The surface that the binder covers is a broad, mostly basic patch, rich in lysine and arginine and broken up by aromatic residues, a few acids and some small nonpolar spots. It belongs to the Antitoxin SocA-like Panacea domain-containing protein from Alphaproteobacteria. The binder is an 80-residue helical minibinder. Everything below, structures and outcomes alike, was computed by predicting each complex and scoring its interface; nothing was measured.

Target sequence: MTIDVPSLVMAAGGEIVGKIRLQKVVYLLDQMGLNSGFSYEYFHYGPYSEDLAEKVEDDVVFGYLHASQRRRLSDGVPYVAYSAKTSGGDDGPGAYLPIGRIRTALAEMQRQSATVLELAATIHWLAVIEGIADWKTELVRRKGAKTGNDRDRKAFELLRTLGLPPAVTSVQS

Starting binder sequence: MKEKSDDEKWDELFDMIDQMFVSIFKYGDDYLSLFTPENLEYAIIGIEIEMAFQKGITEEQRRDYLMVIKKLQEELKKKQ

Structure prediction before any mutation:
Amino acid sequence: MTIDVPSLVMAAGGEIVGKIRLQKVVYLLDQMGLNSGFSYEYFHYGPYSEDLAEKVEDDVVFGYLHASQRRRLSDGVPYVAYSAKTSGGDDGPGAYLPIGRIRTALAEMQRQSATVLELAATIHWLAVIEGIADWKTELVRRKGAKTGNDRDRKAFELLRTLGLPPAVTSVQS
Amino acid sequence: MKEKSDDEKWDELFDMIDQMFVSIFKYGDDYLSLFTPENLEYAIIGIEIEMAFQKGITEEQRRDYLMVIKKLQEELKKKQ
Repeated sequence: MTIDVPSLVMAAGGEIVGKIRLQKVVYLLDQMGLNSGFSYEYFHYGPYSEDLAEKVEDDVVFGYLHASQRRRLSDGVPYVAYSAKTSGGDDGPGAYLPIGRIRTALAEMQRQSATVLELAATIHWLAVIEGIADWKTELVRRKGAKTGNDRDRKAFELLRTLGLPPAVTSVQS
Repeated sequence: MKEKSDDEKWDELFDMIDQMFVSIFKYGDDYLSLFTPENLEYAIIGIEIEMAFQKGITEEQRRDYLMVIKKLQEELKKKQ
């Protein structure tokens, strides 16, 4: 019923760093047509899927994923890196998005900070799932300081790159 | 030469705070214990700053932020 997460990690180049990054990556791929089988709810850190988190933990327990507990050199903040060592390297069963599209999208998303990914997922959620026409104003209200330093613009540009709504405003400044 | 921009420092702080939220709301305190006292102290400050600058914050959001701060303070006491 759900996609093969180890195959997704392999498509990302063999590693995805961070629990929250993994959540946003799968969310955005689902909006592109991945059809992962996971369900999302909105929370303080944007769309989040408890059943994806459970699937990841199960895959680690059964040895299909490796979870490496690491610390960020700059400040000692702990994080988890997920890697796949055994090939689930077929076209992930139940995935409707071509592997080339998945790899390209993952490469684009891997260049983004976790905050920009969260904002991109949030913009999509607000505009499409909640149907809010003025999603820009609502994003600032919900995310405050996270939208600073053009992170909101970067997040919207990521959605453009991925071919996802909301659409560009058709008129001028 | 800077090793890290101000933007990167803010990104790291936001990510740390989000991980703490996930730990508290989805995983209990298991992952919260991995953070250093300095991590916890900076996160509390960061959340307080976010609360001060977020316009239109709802009563529910404020309550959640304050609950998270309380959990971080409790964890900080355990480490002292």

The target's basic residues included K19, R72, K146 and R151. Among them lay the aromatic H44, Y45 and Y48 and the small nonpolar V77 and P78. The binder's first helix crossed most of this surface, with D11, D15 and D18 modelled in salt bridges to R151, R72 and K146. Each mutant below was compared with the baseline, the best design so far, and replaced it only if it ranked better.

The first mutant carried one swap, M to W at position 16, in the middle of helix 1. M16 packed against the target's V77. The mutant ranked far worse. W16 still lay on V77, but nearby the binder's D15 lost its salt bridge to R72 and N39 its packing on V77. The larger, stiffer ring probably fitted this spot less well than methionine.

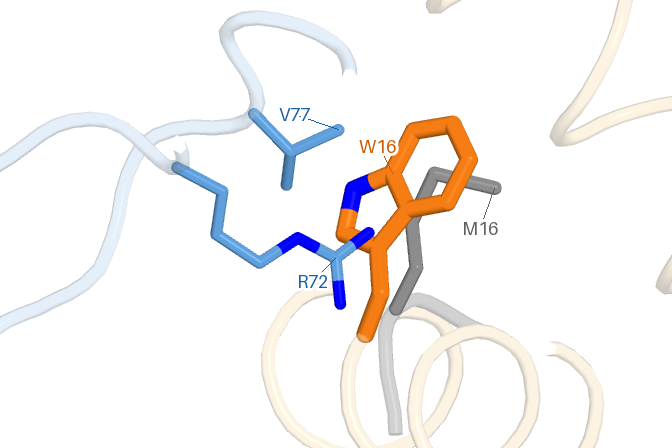
The swap M to W at position 16, with the old side chain in gray, the new one in orange and the target's R72 and V77 in blue. Each close-up shows one of several predicted models, with close polar atoms joined by dashes; the description keeps to bonds found in a majority of the models.

Next came three swaps together: D to P at position 15 and Y to W at position 31, both in helices, and F to L at position 35, in a loop. D15 paired with the target's R72, Y31 touched K19 and hydrogen-bonded to it, and F35 packed on P78. This mutant also ranked far worse. P15 scarcely met the target, W31 moved onto V77 and P78, and L35 settled on G76. Proline tends to disrupt helices and carries no charge to offer R72, which may have contributed, but the three effects cannot be separated.

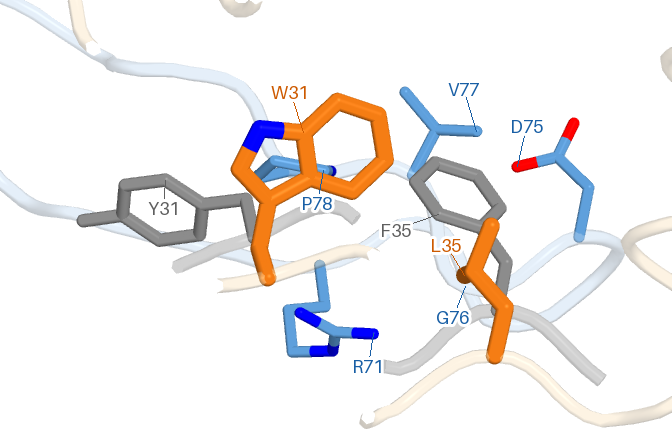
The swaps Y to W at position 31 and F to L at position 35, with the old binder laid onto the new pose, near the target's R71, D75, G76, V77 and P78.

Position 31 was then changed alone, from Y to Q, removing the aromatic ring that had rested on the target's K19. The ranking was about the same. Q31 hardly reached K19 and its hydrogen bond was gone, so that contact seems to have counted for little in the prediction.

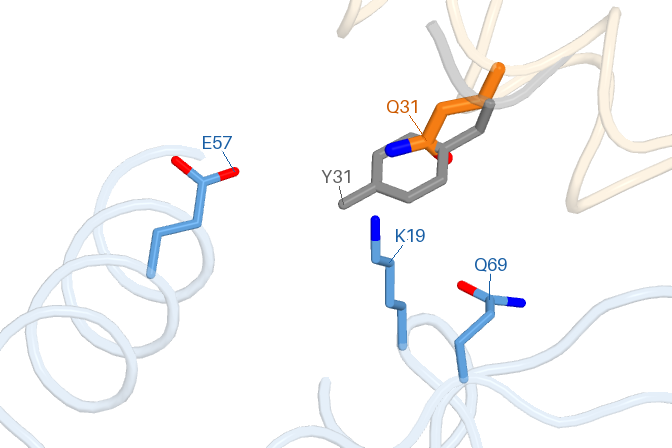
The swap Y to Q at position 31, beside the target's K19, E57 and Q69.

Position 16 came up again, this time as M to F, which kept the side chain nonpolar but made it aromatic. The residue being replaced was still the methionine on V77. The mutant ranked far worse. F16 also packed on V77, so the listed contacts do not explain the drop; as with tryptophan, a rigid ring may simply have suited the space poorly.

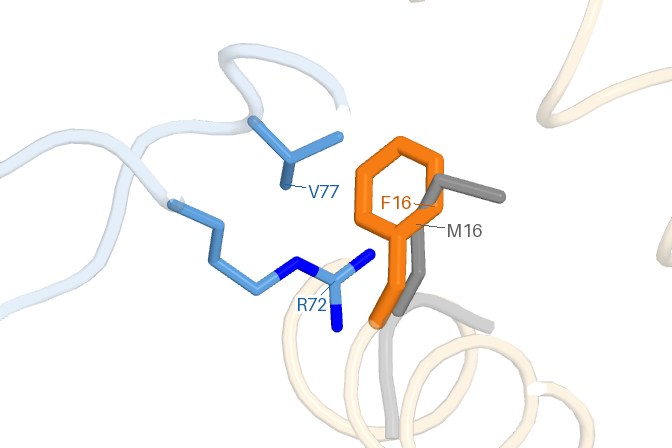
The swap M to F at position 16, near the target's R72 and V77.

Another trio followed: D to E at position 11, M to Q at position 16 and L to V at position 34. D11 packed on the target's S113 and paired with R151, M16 sat on V77, and L34, in helix 2, packed on P78. The result ranked far worse. The model could not place this binder with confidence, so its new contacts cannot be read, nor can the blame be divided.

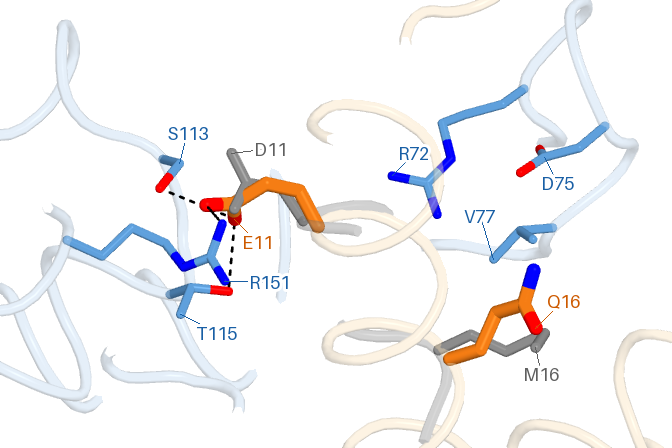
The swaps D to E at position 11 and M to Q at position 16, around the target's R72, D75, V77, S113, T115 and R151.

A single swap in helix 1 then took F to W at position 21, where the phenylalanine packed on the target's H44 and Y45. The mutant and the baseline ranked about the same. W21 covered the same two residues, as one large aromatic side chain can often do for another, although the binder's D64 lost its contact with H44.

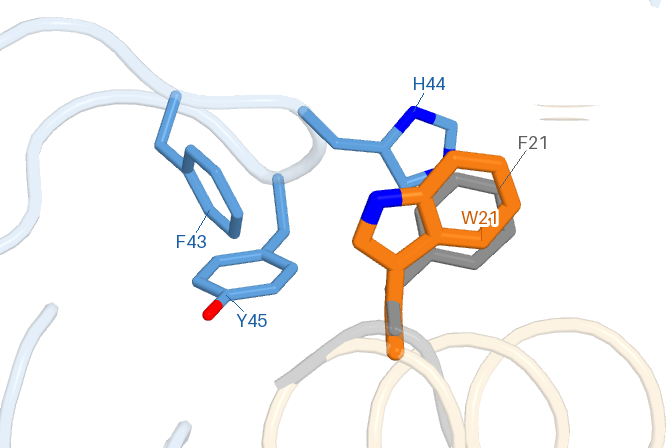
The swap F to W at position 21, against the target's F43, H44 and Y45.

Three more changes along helix 1 were F to W at position 14, Q to D at position 19 and K to R at position 26. F14 packed on the target's A145, K146 and R151; Q19 made only light contact; K26 paired with E50 and packed on Y48. Together they left the ranking about the same. W14 kept its neighbors and added T115, and D19 still made only slight contact, near K19 and P78. R26 gave up E50 and lay on A53, so losing that salt bridge brought no visible penalty in this combination.

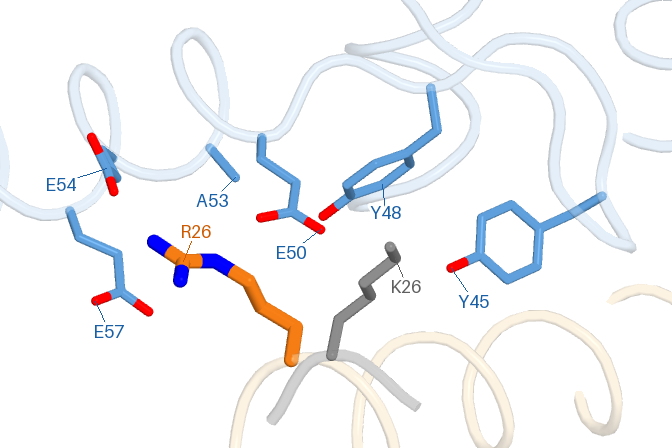
The swap K to R at position 26, among the target's Y45, Y48, E50, A53, E54 and E57.

At position 54, in a loop, Q became E. The glutamine's side chain had hydrogen-bonded to the backbone of the target's R141. Again the ranking was about the same. E54 bonded instead to the backbone of A145 and packed on G144 and A145, so one polar contact seems to have stood in for another.

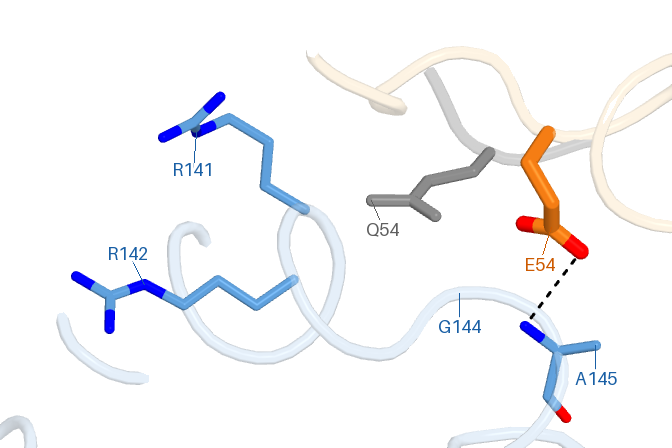
The swap Q to E at position 54, near the target's R141, R142, G144 and A145.

The next mutant combined M to Q at position 16, F to R at position 21 and Y to Q at position 27. The old residues touched V77, then H44 and Y45, then Y48, the last through a hydrogen bond. This one ranked worse. Q16 and R21 held their packing, but R21 brought a positive charge close to the target's K146, a likely source of repulsion, and Q27 made little contact. No swap can be singled out.

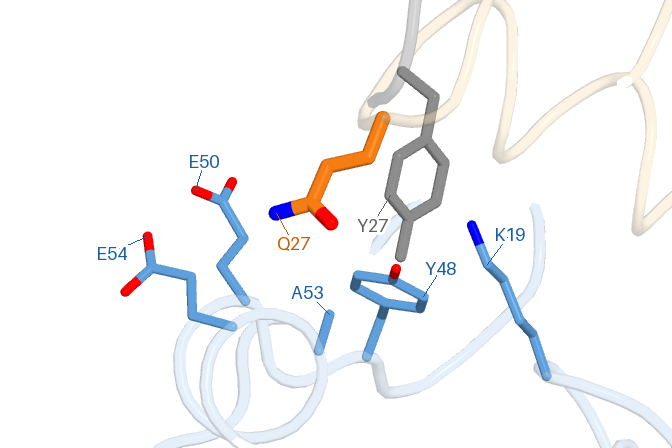
The swap Y to Q at position 27, near the target's K19, Y48, E50, A53 and E54.

Near the start of helix 1, D was changed to S at position 7. The aspartate packed on the target's N149 and hydrogen-bonded to it, while its backbone bonded to R151. The outcome was about the same. S7 lost the bond to N149 but kept the packing and the backbone bond, so the aspartate's side chain was apparently not essential.

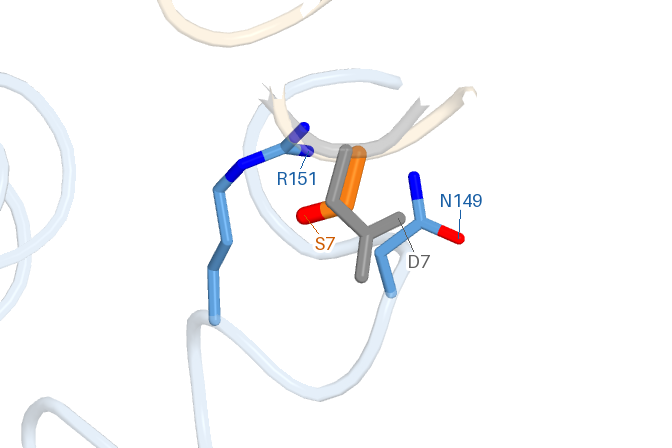
The swap D to S at position 7, near the target's N149 and R151.

In helix 4, D was changed to S at position 64, where the aspartate packed on the target's H44 and hydrogen-bonded to it. The mutant ranked about the same, even though the shorter S64 made no steady contact with the target. This edge of the interface appears to contribute little.

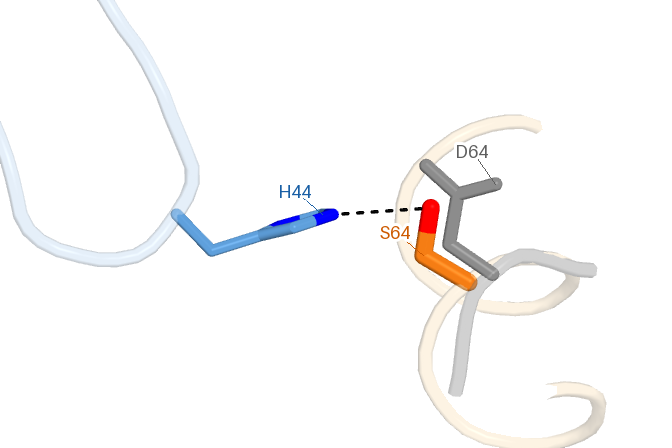
The swap D to S at position 64, near the target's H44.

Then helix 1 took E to Q at position 12, F to K at position 14 and F to Y at position 25. E12 packed on R72 and hydrogen-bonded to S74, F14 covered A145, K146 and R151, and F25 only grazed H44. The mutant ranked far worse. Q12 kept R72 but not S74, and K14 touched only K146. Putting a lysine among the target's basic residues probably hurt, though the trio does not prove it.

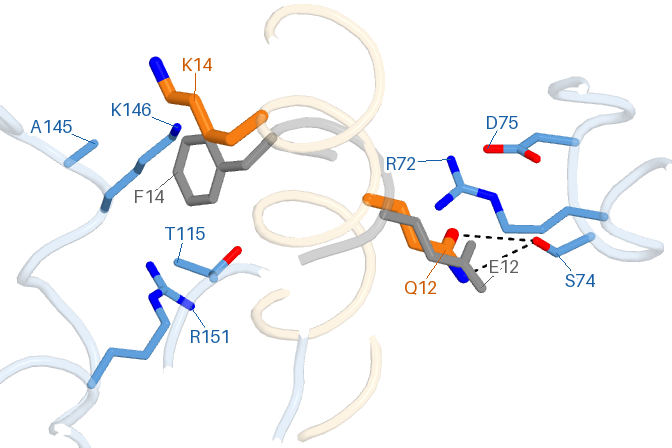
The swaps E to Q at position 12 and F to K at position 14, around the target's R72, S74, D75, T115, A145, K146 and R151.

The following mutant paired the D to S swap at position 7 with K to R at position 2 and F to T at position 53. Neither K2 nor F53 had steady contact with the target. It ranked better and became the new baseline, carrying all three swaps. T53 now packed on G144 and A145 and hydrogen-bonded to the backbone of A145, while R2 still touched nothing. Since D to S alone had changed little, the small polar threonine may have helped, but no mutant tested it alone.

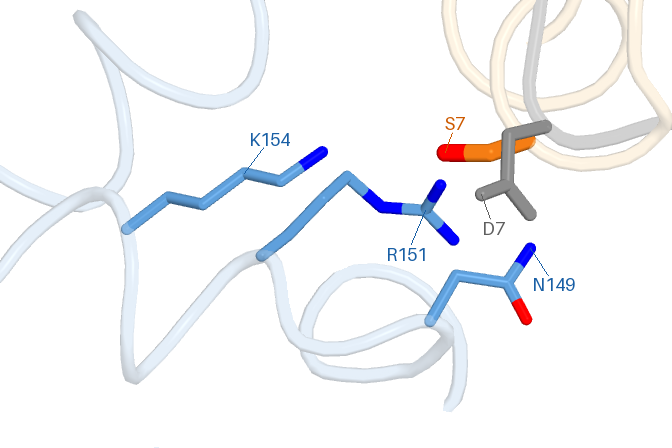
The swap D to S at position 7, near the target's N149, R151 and K154.

On this new baseline, Q was changed to E at position 19, in helix 1, where the glutamine only brushed V77, P78 and Y79. The mutant ranked better, and the swap was carried forward. E19 packed on G18, K19 and I20 and hydrogen-bonded to the backbone of K19 and I20. A negative charge beside K19 is a plausible benefit. The gain came despite the loss of the binder's D15 salt bridge to R72.

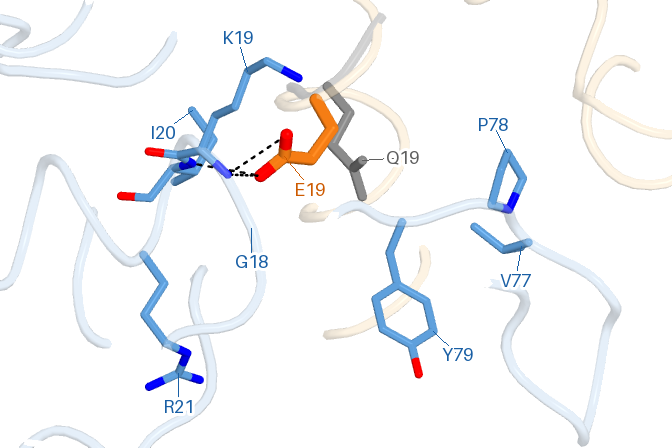
The swap Q to E at position 19, among the target's G18, K19, I20, R21, V77, P78 and Y79.

Another trio changed E to N at position 12, F to M at position 21 and K to T at position 55. E12 now formed a salt bridge with R72, F21 packed on H44 and Y45, and K55 bonded to R141 backbone to backbone. The ranking stayed about the same. N12 kept its packing but lost the salt bridge, M21 covered the same pair, and T55 kept the backbone bond, as a swap of side chain can allow.

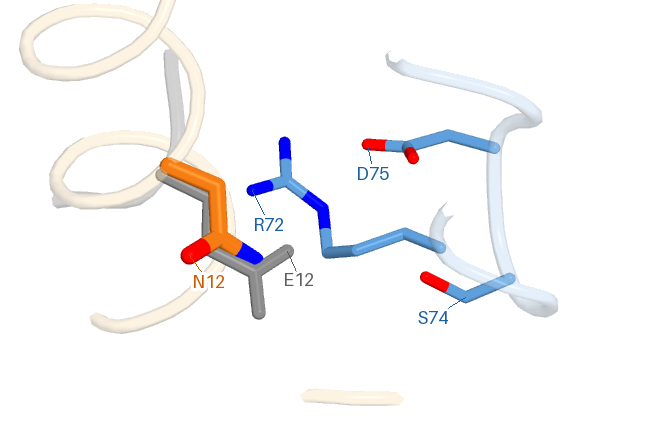
The swap E to N at position 12, near the target's R72, S74 and D75.

The last mutant joined F to H at position 21, V to E at position 22 and F to S at position 35. F21 lay on H44 and Y45, V22 on K19, I20, Y45 and Y48, and F35 on P78. It ranked far worse. H21 gained a hydrogen bond to H44, and E22 gained a salt bridge to K19 and a hydrogen bond to Y48, while S35 nearly lost P78. The added polar contacts did not make up for whatever was lost; less nonpolar packing is one possible reason.

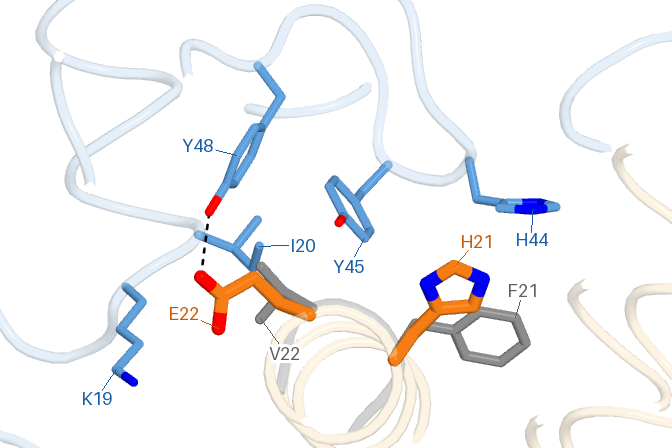
The swaps V to E at position 22 and F to H at position 21, near the target's K19, I20, H44, Y45 and Y48.

The best design overall was therefore the one with K to R at position 2, D to S at position 7, Q to E at position 19 and F to T at position 53. It ranked far better than the starting design.

Final binder sequence: MREKSDSEKWDELFDMIDEMFVSIFKYGDDYLSLFTPENLEYAIIGIEIEMATQKGITEEQRRDYLMVIKKLQEELKKKQ

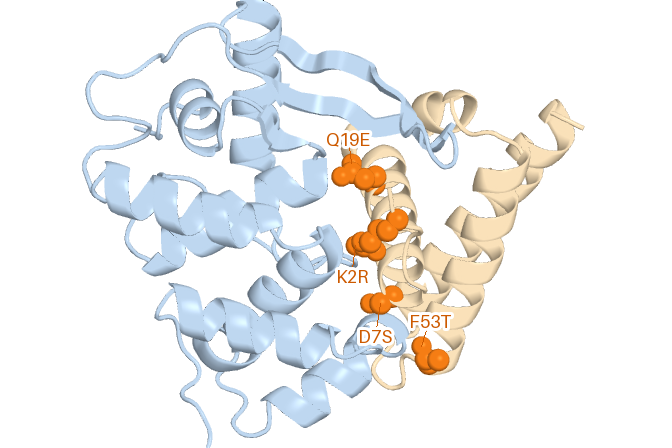
The whole final complex, with the target in pale blue, the binder in pale orange and the side chains that differ from the start as orange spheres.

What this target wants, as far as the predictions go, is a helix that sets acids against its basic residues and nonpolar side chains against its small and aromatic ones. Position 16 was the most sensitive: the predictions favor methionine on V77, since either aromatic ring alone ranked far worse and glutamine appeared only in losing combinations. Position 19 favors glutamate, long enough to reach K19 and I20; aspartate, tried only alongside other swaps, made little contact. Position 21 favors a sizeable nonpolar side chain over H44 and Y45, with tryptophan tolerated and methionine tolerated in a trio. Position 14 seems to want an aromatic residue, and position 53 a small polar one, though both rest on combined swaps. Acids at positions 11 and 18 face R151 and K146 and are sensible to keep, though neither was tested alone. Positions 7, 31, 54 and 64 look forgiving. The things to avoid are added positive charge near K146 and R151, proline within helix 1, and polar replacements for the nonpolar contacts at positions 22 and 35, each a cautious lesson because those swaps were never tried alone.